# Substitutions in an antibody Fv modelled against a Thalassomonas cupredoxin domain-containing protein

Target, a cupredoxin domain-containing protein from Thalassomonas (residues unprefixed): MKTITALASLGLLLLSGLASAKQVEVSIYKKKFTPQQVVIAPGDTVIWRNKEKRQYHNVWFKQFSKEEPDIFFPGETFEQRFDKEGTYPYECGPHPKMTGTVIVKAG

Starting Fv (heavy chain H: and light chain L:, each numbered sequentially): VH: QVQLVQSGGEVKKPGASVKVSCKASGYTFTNYYISWVRQAPGQGLEWMGWIVPATGLTNYEQKFQGRVTMTTDTSTGTAYMELRSLTSDDTAVYYCARIGRIKVGKLQPLLIDVWGQGTTVTVSS VL: DIQLTQSPDSLAVSLGERATINCKSSQSFVQNKYFGNVLAWYQQKPGQPPKLLIYWASIRASGVPDRFSGSGSGTDFTLTISSLQAEDVAVYYCQQLHNMMYTFGGGTKVDIK

Computed backbone of the complex, before any changes:
């Protein structure tokens, strides 16, 4: 009687496998993260794109990393995949008043 | 081996435009900026601007704003610089150059690290 | 706008002697934890494109002989060739990166006396 168990397991795997990970872009311009807050699902990726003419930035999740990340320059990107539900506030190290938040929750 | 190979020399009349090409090889083209620098005969180096190949974002030195257009073709790994409304003052060797990064601890200077061979543009009536 | 003034315009030095080239910036350069001292030196031999010698005022680029050294801070910077060789005949340029823009000095021609 393995056929019923296989169909139920296959049906659950197929439903969960239909969702695909997505990428969400946050623009960095005039010392602002836009959108300032993003809501994503586990497995999604956020891409920060530096759209400044001349200003460098970074994305620092101080609550989760004591080491400040590298800066990136105009036209460069930083990306981060998020696998775990939670709230991830961040700031720009060079500009501590530049803040944003990634919220990861099941849809 | 990282190389930047530029198009051949050109002779132009005042009022014309020139478009210089710069073929990159030996590295991932979209990971590095391309800068353009010129040098008039017997003169020093003059920075013109840079382009980010991945996005097309440009920054031009004020002197060239409105007369210069920098573009790239990422499918061929080629950068282009077009200078319009030429005068005899634009006679120079034009260099493309790669802007690299050197990380030392947290510090990341943007350095012009690899230069093309140069393209001579002569503007004469 | 940053201006870089090099001195002297030209310099003749005997083989094996010390060559000293100065570069002055119109504004004080202040190092921070994200940028080092972003002054560089380039060598341009006759008929060739420039070649990076020194970055961050004092760090030799890969393959540069140790007779080349850089020093300085603030507005005053120096390139020194401790013992001039024949292959060092070139024009030397300082260069500064400020606010994502590059500025070159006017150059110093070094010849053998």
């Amino acid at each position: 009687m393995k056929t019923i168990t296989a169909l139920a397991s296959l049906g659950l795997l197929l439903l969960s496998g239909l969702a695909s990970a997505k990428q969400v872009e946050v623009s960095i311009y005039k010392k602002k993260f836009t959108p300032q807050q993003v809501v994503i699902a586990p497995g999604d990726t956020v891409i920060w794109r530096n759209k400044e003419k001349r200003q460098y930035h970074n994305v620092w999740f101080k609550q989760f990393s004591k080491e400040e990340p590298d800066i990136f320059f105009p036209g460069e990107t930083f990306e981060q995949r998020f696998d775990k539900e939670g709230t991830y506030p961040y700031e720009c190290g060079p500009h501590p008043k530049m803040t944003g938040t990634v919220i990861v929750k099941a849809g | 081996q990282v190389q930047l190979v530029q198009s051949g020399g050109e002779v132009k009349k005042p009022g014309a435009s020139v478009k210089v090409s710069c073929k990159a090889s030996g590295y991932t083209f979209t990971n590095y900026y391309i800068s353009w620098v010129r040098q008039a005969p017997g003169q020093g180096l003059e920075w013109m601007g840079w382009i980010v190949p991945a996005t097309g974002l440009t920054n031009y030195e004020q002197k060239f704003q409105g007369r210069v257009t920098m573009t790239t073709d990422t499918s061929t790994g080629t950068a282009y610089m077009e200078l319009r409304s030429l005068t005899s003052d634009d006679t120079a060797v034009y260099y493309c150059a790669r802007i690299g990064r050197i990380k030392v601890g947290k510090l990341q200077p943007l350095l012009i690290d690899v230069w093309g061979q140069g393209t001579t543009v002569t503007v004469s009536s | 706008d940053i201006q870089l003034t090099q001195s002297p315009d030209s310099l003749a030095v005997s083989l094996g002697e010390r060559a000293t080239i100065n570069c002055k910036s119109s504004q004080s350069f202040v190092q921070n934890k994200y940028f080092g001292n972003v002054l560089a030196w380039y060598q341009q031999k006759p008929g060739q494109p420039p070649k990076l010698l020194i970055y961050w005022a004092s760090i030799r680029a890969s393959g540069v002989p140790d007779r080349f050294s850089g020093s300085g801070s603030g507005t005053d910077f120096t390139l020194t060739i401790s013992s001039l060789q024949a292959e060092d005949v070139a024009v030397y340029y300082c260069q500064q990166l400020h606010n994502m823009m590059y500025t070159f000095g006017g150059g110093t021609k070094v010849d053998i006396k």

All structures and binding effects were predicted by computation, not measured.

## 1. L:F35I/L:N99G/L:M100S

L:Phe35 in CDR-L1 packed against Tyr56 and Phe73. In CDR-L3, L:Asn99 touched Arg54, while L:Met100 lay against Arg54, Phe73 and Pro74. The variant scored below the starting design and gave no reliable pose. Shrinking these side chains probably removed packing, although their effects could not be separated.

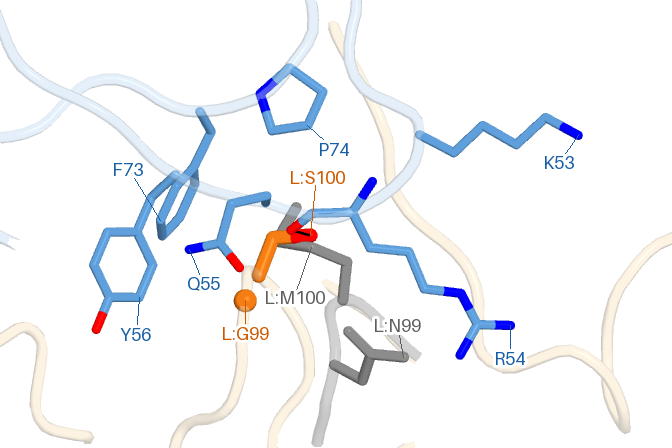
L:M100S and L:N99G near Arg54, Phe73 and Pro74, with old side chains gray, new ones orange and target residues blue. The close-ups each come from a single predicted structure, whose polar contacts are dashed; a bond that most other predictions lack is treated as absent in the text.

## 2. H:R101H

H:Arg101 in CDR-H3 packed against Phe73 and formed a salt bridge with Glu76. Histidine was predicted to be harmless but was not kept. It hydrogen-bonded to Glu76, and H:Asn59 met Arg54, which may have offset the lost contacts.

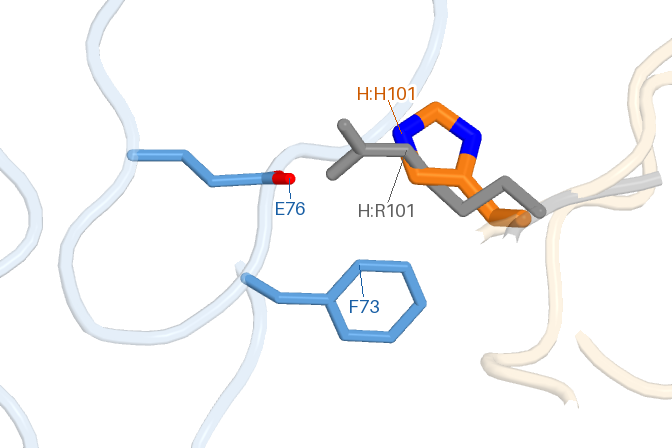
H:R101H beside Phe73 and Glu76.

## 3. H:Y33G

H:Tyr33 in CDR-H1 hydrogen-bonded to the Pro74 backbone and rested against Glu76. Computed binding went down with glycine. No dependable pose emerged, plausibly because glycine offered neither the hydroxyl nor the ring.

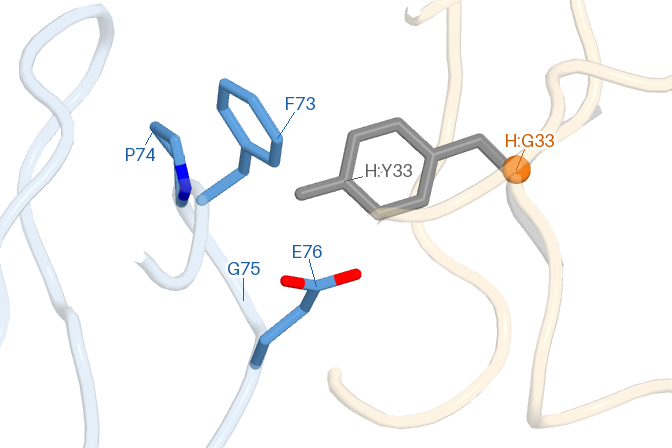
H:Y33G near Pro74 and Glu76, overlaid on the earlier pose.

## 4. H:K103M/H:Q108L/L:Y34D

In CDR-H3, H:Lys103 paired with Asp70, which H:Gln108 also touched. L:Tyr34 in CDR-L1 contacted Tyr56, Ile71 and Pro94 and hydrogen-bonded to Glu68. The combination was predicted to be harmful, and its placement was uncertain. Losing a salt bridge, losing a ring or bringing aspartate near acidic Glu68 could each have contributed.

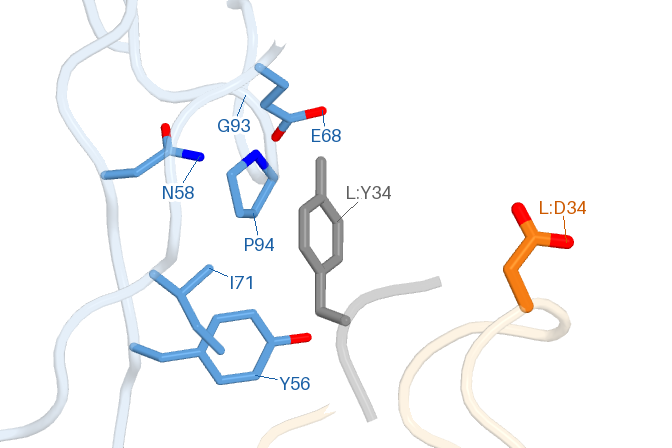
L:Y34D near Tyr56, Glu68, Ile71 and Pro94, overlaid on the earlier pose.

## 5. L:M100Y

L:Met100 spanned Arg54, Phe73 and Pro74. Tyrosine was predicted to destabilize the complex. The variant lacked a convincing pose, suggesting that a rigid ring fitted this surface less readily than flexible methionine.

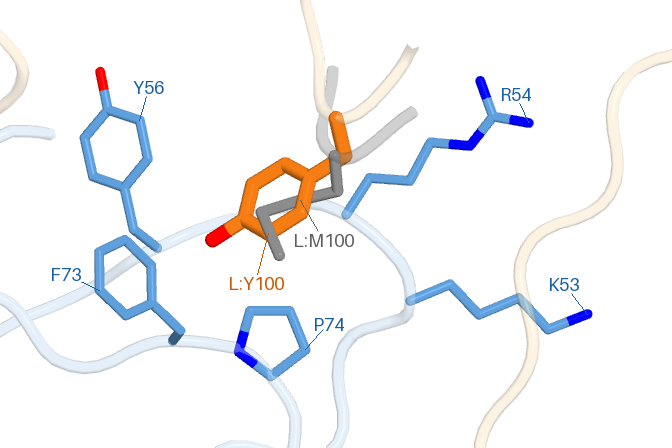
L:M100Y near Arg54, Phe73 and Pro74.

## 6. L:F35L

L:Phe35 lay against the rings of Tyr56 and Phe73. The leucine variant scored above the starting design and became the working design. Leucine kept both partners, while H:Trp50, H:Thr55 and H:Asn59 reached Pro74, Gly75 and Arg54, respectively, and H:Gln108 left Asp70. The smaller hydrophobic side chain may have let the heavy chain settle closer.

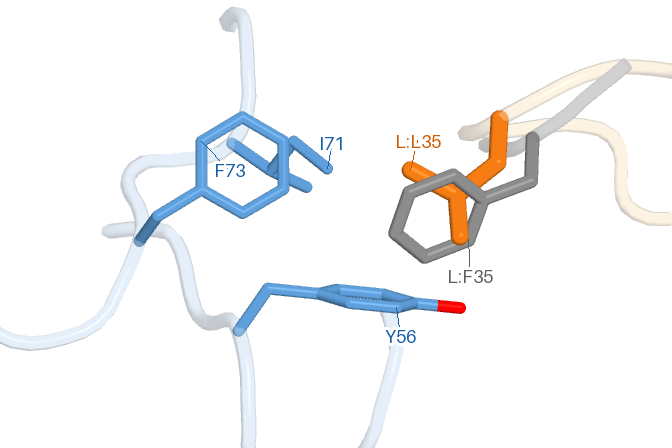
L:F35L beside Tyr56, Ile71 and Phe73.

## 7. H:L57N

H:Leu57 in CDR-H2 packed against Pro74. Asparagine left computed binding about the same and was not adopted. It hydrogen-bonded to the Glu52 backbone, H:Gln108 engaged Ile71 and Phe73, and L:Met100 lost Pro74. These gains and losses apparently balanced.

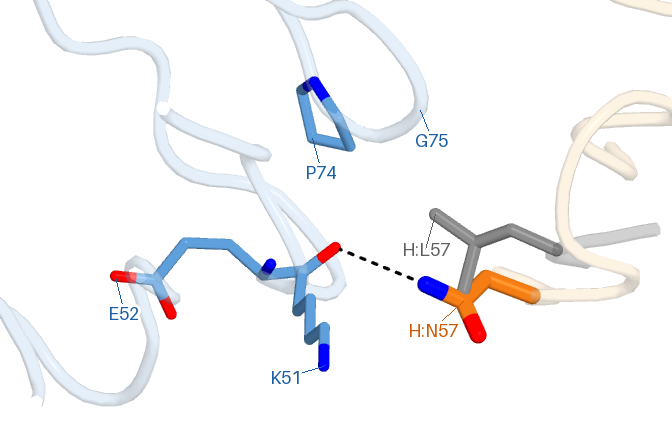
H:L57N near Glu52 and Pro74.

## 8. H:T58R/L:L35F/L:N99P

H:Thr58 in CDR-H2 grazed Lys53, L:Leu35 contacted Tyr56 and Phe73, and L:Asn99 brushed Arg54. Computed binding fell, and no pose could be trusted. Restoring phenylalanine undid the earlier gain's substitution, but arginine near basic Lys53 or proline constraining CDR-L3 may also have mattered.

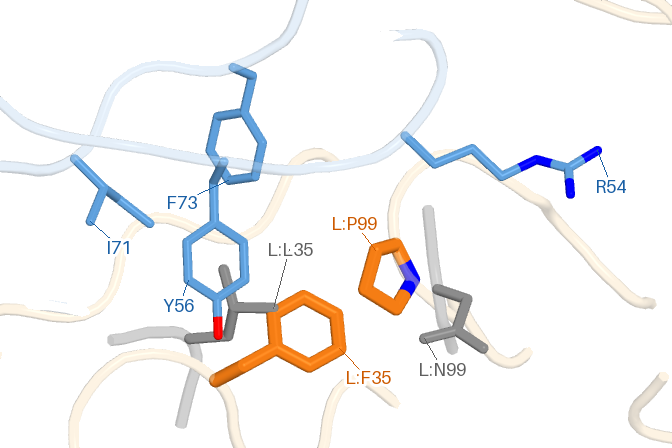
L:L35F and L:N99P near Arg54, Tyr56 and Phe73.

## 9. H:P109T

H:Pro109 in CDR-H3 packed against Phe73. With threonine, computed binding rose sharply, and the substitution entered the working design. Threonine itself only skimmed Phe73, but neighbouring H:Gln108 packed against that ring and hydrogen-bonded to the Ile71 backbone. Removing proline may have relaxed the loop. The contacts alone did not explain so large a gain, since the same ones appeared with H:L57N.

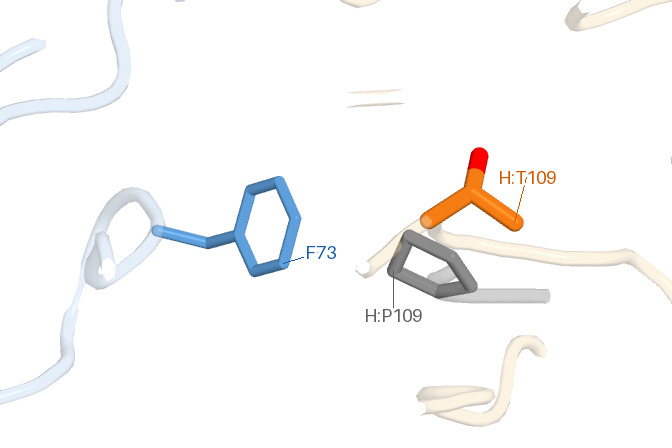
H:P109T beside Phe73.

## 10. L:V30L

L:Val30 in CDR-L1 had no persistent contact with the target. Leucine was predicted to be neutral and was not retained. It too stayed clear of the target, which probably left its extra carbon with little to do.

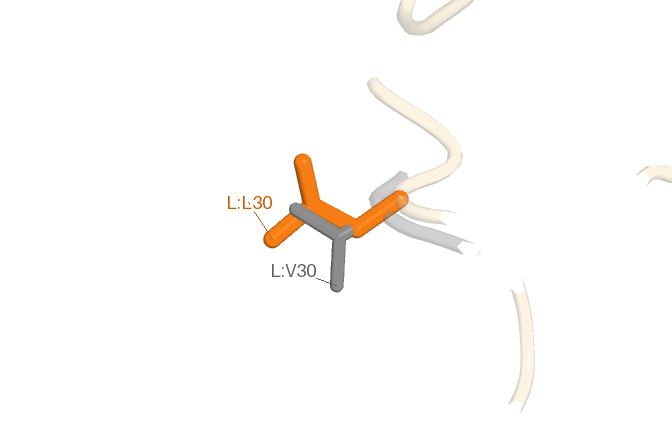
L:V30L, with no target residue close enough to draw.

## 11. L:M100R

In the working design, L:Met100 touched Arg54 and Phe73. Arginine was predicted to be harmful. It kept Arg54 but lost Phe73, while H:Leu57 left Pro74 and both H:Tyr60 and L:Met101 disengaged from Arg54. A positive charge probably sat poorly beside the target's own arginine and replaced useful hydrophobic packing.

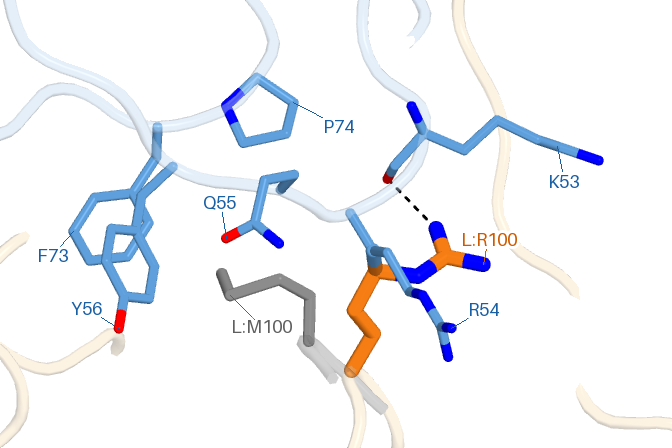
L:M100R near Arg54, Phe73 and Pro74.

## 12. H:K106M

H:Lys106 in CDR-H3 formed salt bridges with Glu67 and Asp70 and hydrogen-bonded to the Glu68 backbone. The methionine variant scored level with the working design, which stayed unchanged. Methionine packed against Glu68 and H:Lys103 against Asp70, while H:Asn59 and H:Tyr60 lost hydrogen bonds to Arg54. The lysine's charge pairs may have been worth little, as is common for solvent-exposed ones.

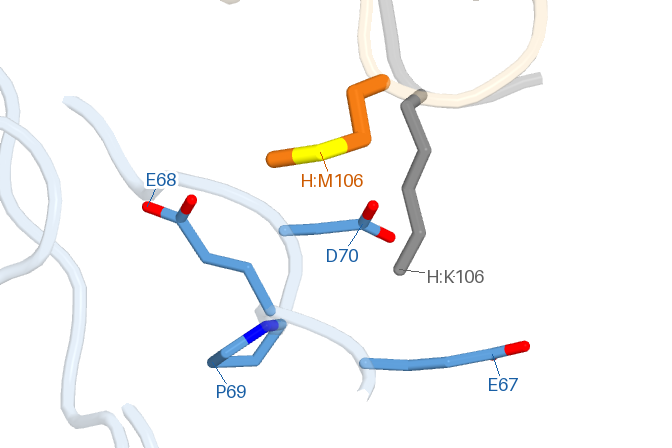
H:K106M near Glu67, Glu68 and Asp70.

## 13. H:I102V

H:Ile102 in CDR-H3 made no lasting contact with the target. Computed binding hardly moved with valine, and isoleucine stayed. Valine made no steady contact either, so the missing carbon was presumably unimportant to the interface.

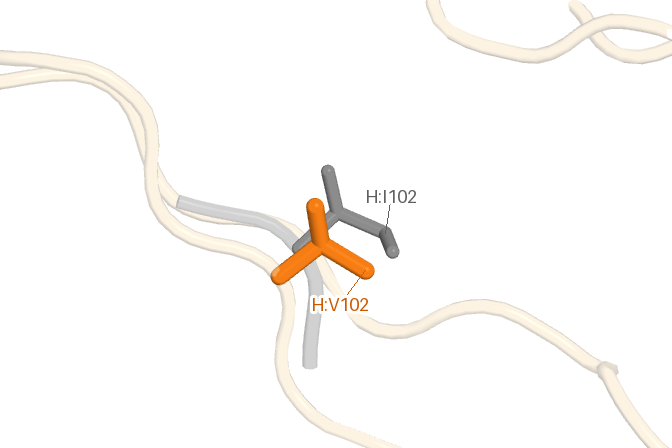
H:I102V, with no target residue within drawing range.

## 14. H:Q108F/L:V38A/L:L97F

H:Gln108 hydrogen-bonded to the Ile71 backbone and touched Phe73, whereas L:Val38 in CDR-L1 and L:Leu97 in CDR-L3 had no stable target contacts. The combination was predicted to stabilize the complex, and all three substitutions were carried forward.

H:Phe108 packed against Asp70, Ile71 and Phe73, while H:Arg101 left Phe73 and took over hydrogen bonding to the Ile71 backbone. At Arg54, L:Asn99 gained packing, and H:Asn59 and H:Tyr60 lost hydrogen bonds. The new ring plausibly covered the hydrophobic patch better. However, L:Ala38 and L:Phe97, though still out of contact, could have helped by reshaping the loops.

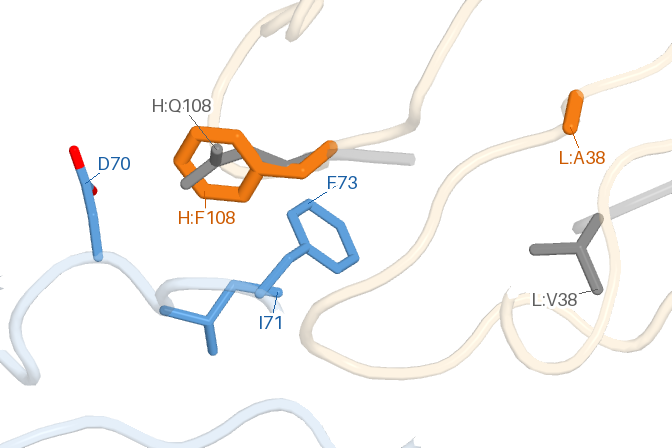
H:Q108F and L:V38A, shown with Asp70, Ile71 and Phe73.

## 15. H:T55Q/H:T109F/L:M100Y

H:Thr55 in CDR-H2 lightly touched Arg49 and Gly75, H:Thr109 skimmed Phe73, and L:Met100 packed against Arg54, Phe73 and Pro74. The variant scored below the working design.

H:Gln55 packed against Arg49 and Gly75 and hydrogen-bonded to the Asn50 backbone, while H:Phe109 only grazed Phe73. L:Tyr100 kept methionine's partners and added Gln55 and a hydrogen bond to the Tyr56 backbone. Yet the pose shifted, separating H:Val52 from Gly75, H:Leu57 from Pro74 and L:Asn99 from Arg54. Added bulk may have displaced the Fv, consistent with the result for L:M100Y alone, although no single cause was isolated.

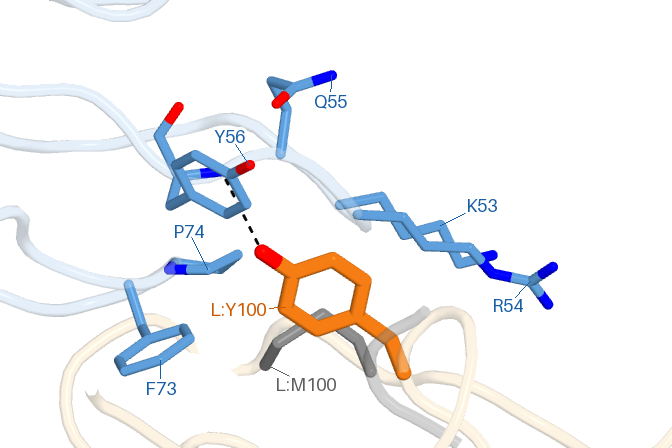
L:M100Y near Arg54, Gln55, Tyr56, Phe73 and Pro74.

## Final design and interface preferences

The best design carried H:Q108F/H:P109T/L:F35L/L:V38A/L:L97F. It scored far above the starting design, and its interface was predicted with confidence.

Final Fv: VH: QVQLVQSGGEVKKPGASVKVSCKASGYTFTNYYISWVRQAPGQGLEWMGWIVPATGLTNYEQKFQGRVTMTTDTSTGTAYMELRSLTSDDTAVYYCARIGRIKVGKLFTLLIDVWGQGTTVTVSS VL: DIQLTQSPDSLAVSLGERATINCKSSQSFVQNKYLGNALAWYQQKPGQPPKLLIYWASIRASGVPDRFSGSGSGTDFTLTISSLQAEDVAVYYCQQFHNMMYTFGGGTKVDIK

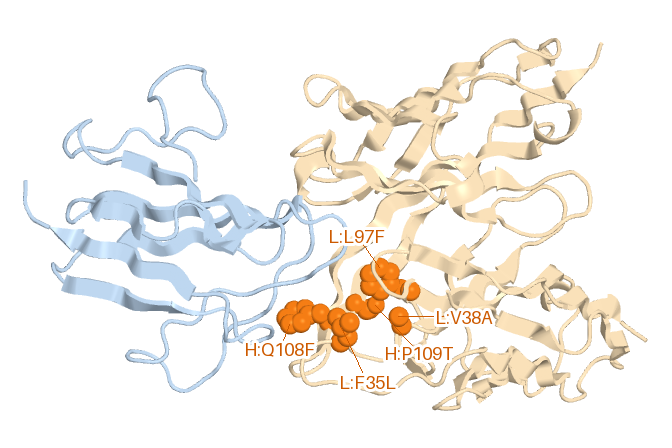
The final complex, with the target pale blue, the binder pale orange and side chains that differ from the start as orange spheres.

The predictions favored well-fitted hydrophobic packing around Phe73 and neighbouring Tyr56, Ile71 and Pro74. This came from leucine at L:35, flexible methionine at L:100, H:Leu110 and H:Phe108, the last supported only in combination. Threonine in place of proline at H:109 gave the largest predicted gain, possibly through loop shape.

They also favored keeping H:Tyr33 for its hydrogen bond to the Pro74 backbone and, less certainly, L:Tyr34 against Tyr56, Glu68, Ile71 and Pro94. L:Lys33, H:Arg101, H:Lys103 and H:Lys106 complemented Glu68, Glu76, Asp70 and Glu67, respectively, although H:101 tolerated histidine and H:106 methionine.

The predictions argued against glycine at H:33, tyrosine or arginine at L:100, and additional contacts that came with a displaced pose. Conservative substitutions at L:30 and H:102, away from the target, offered no computed benefit.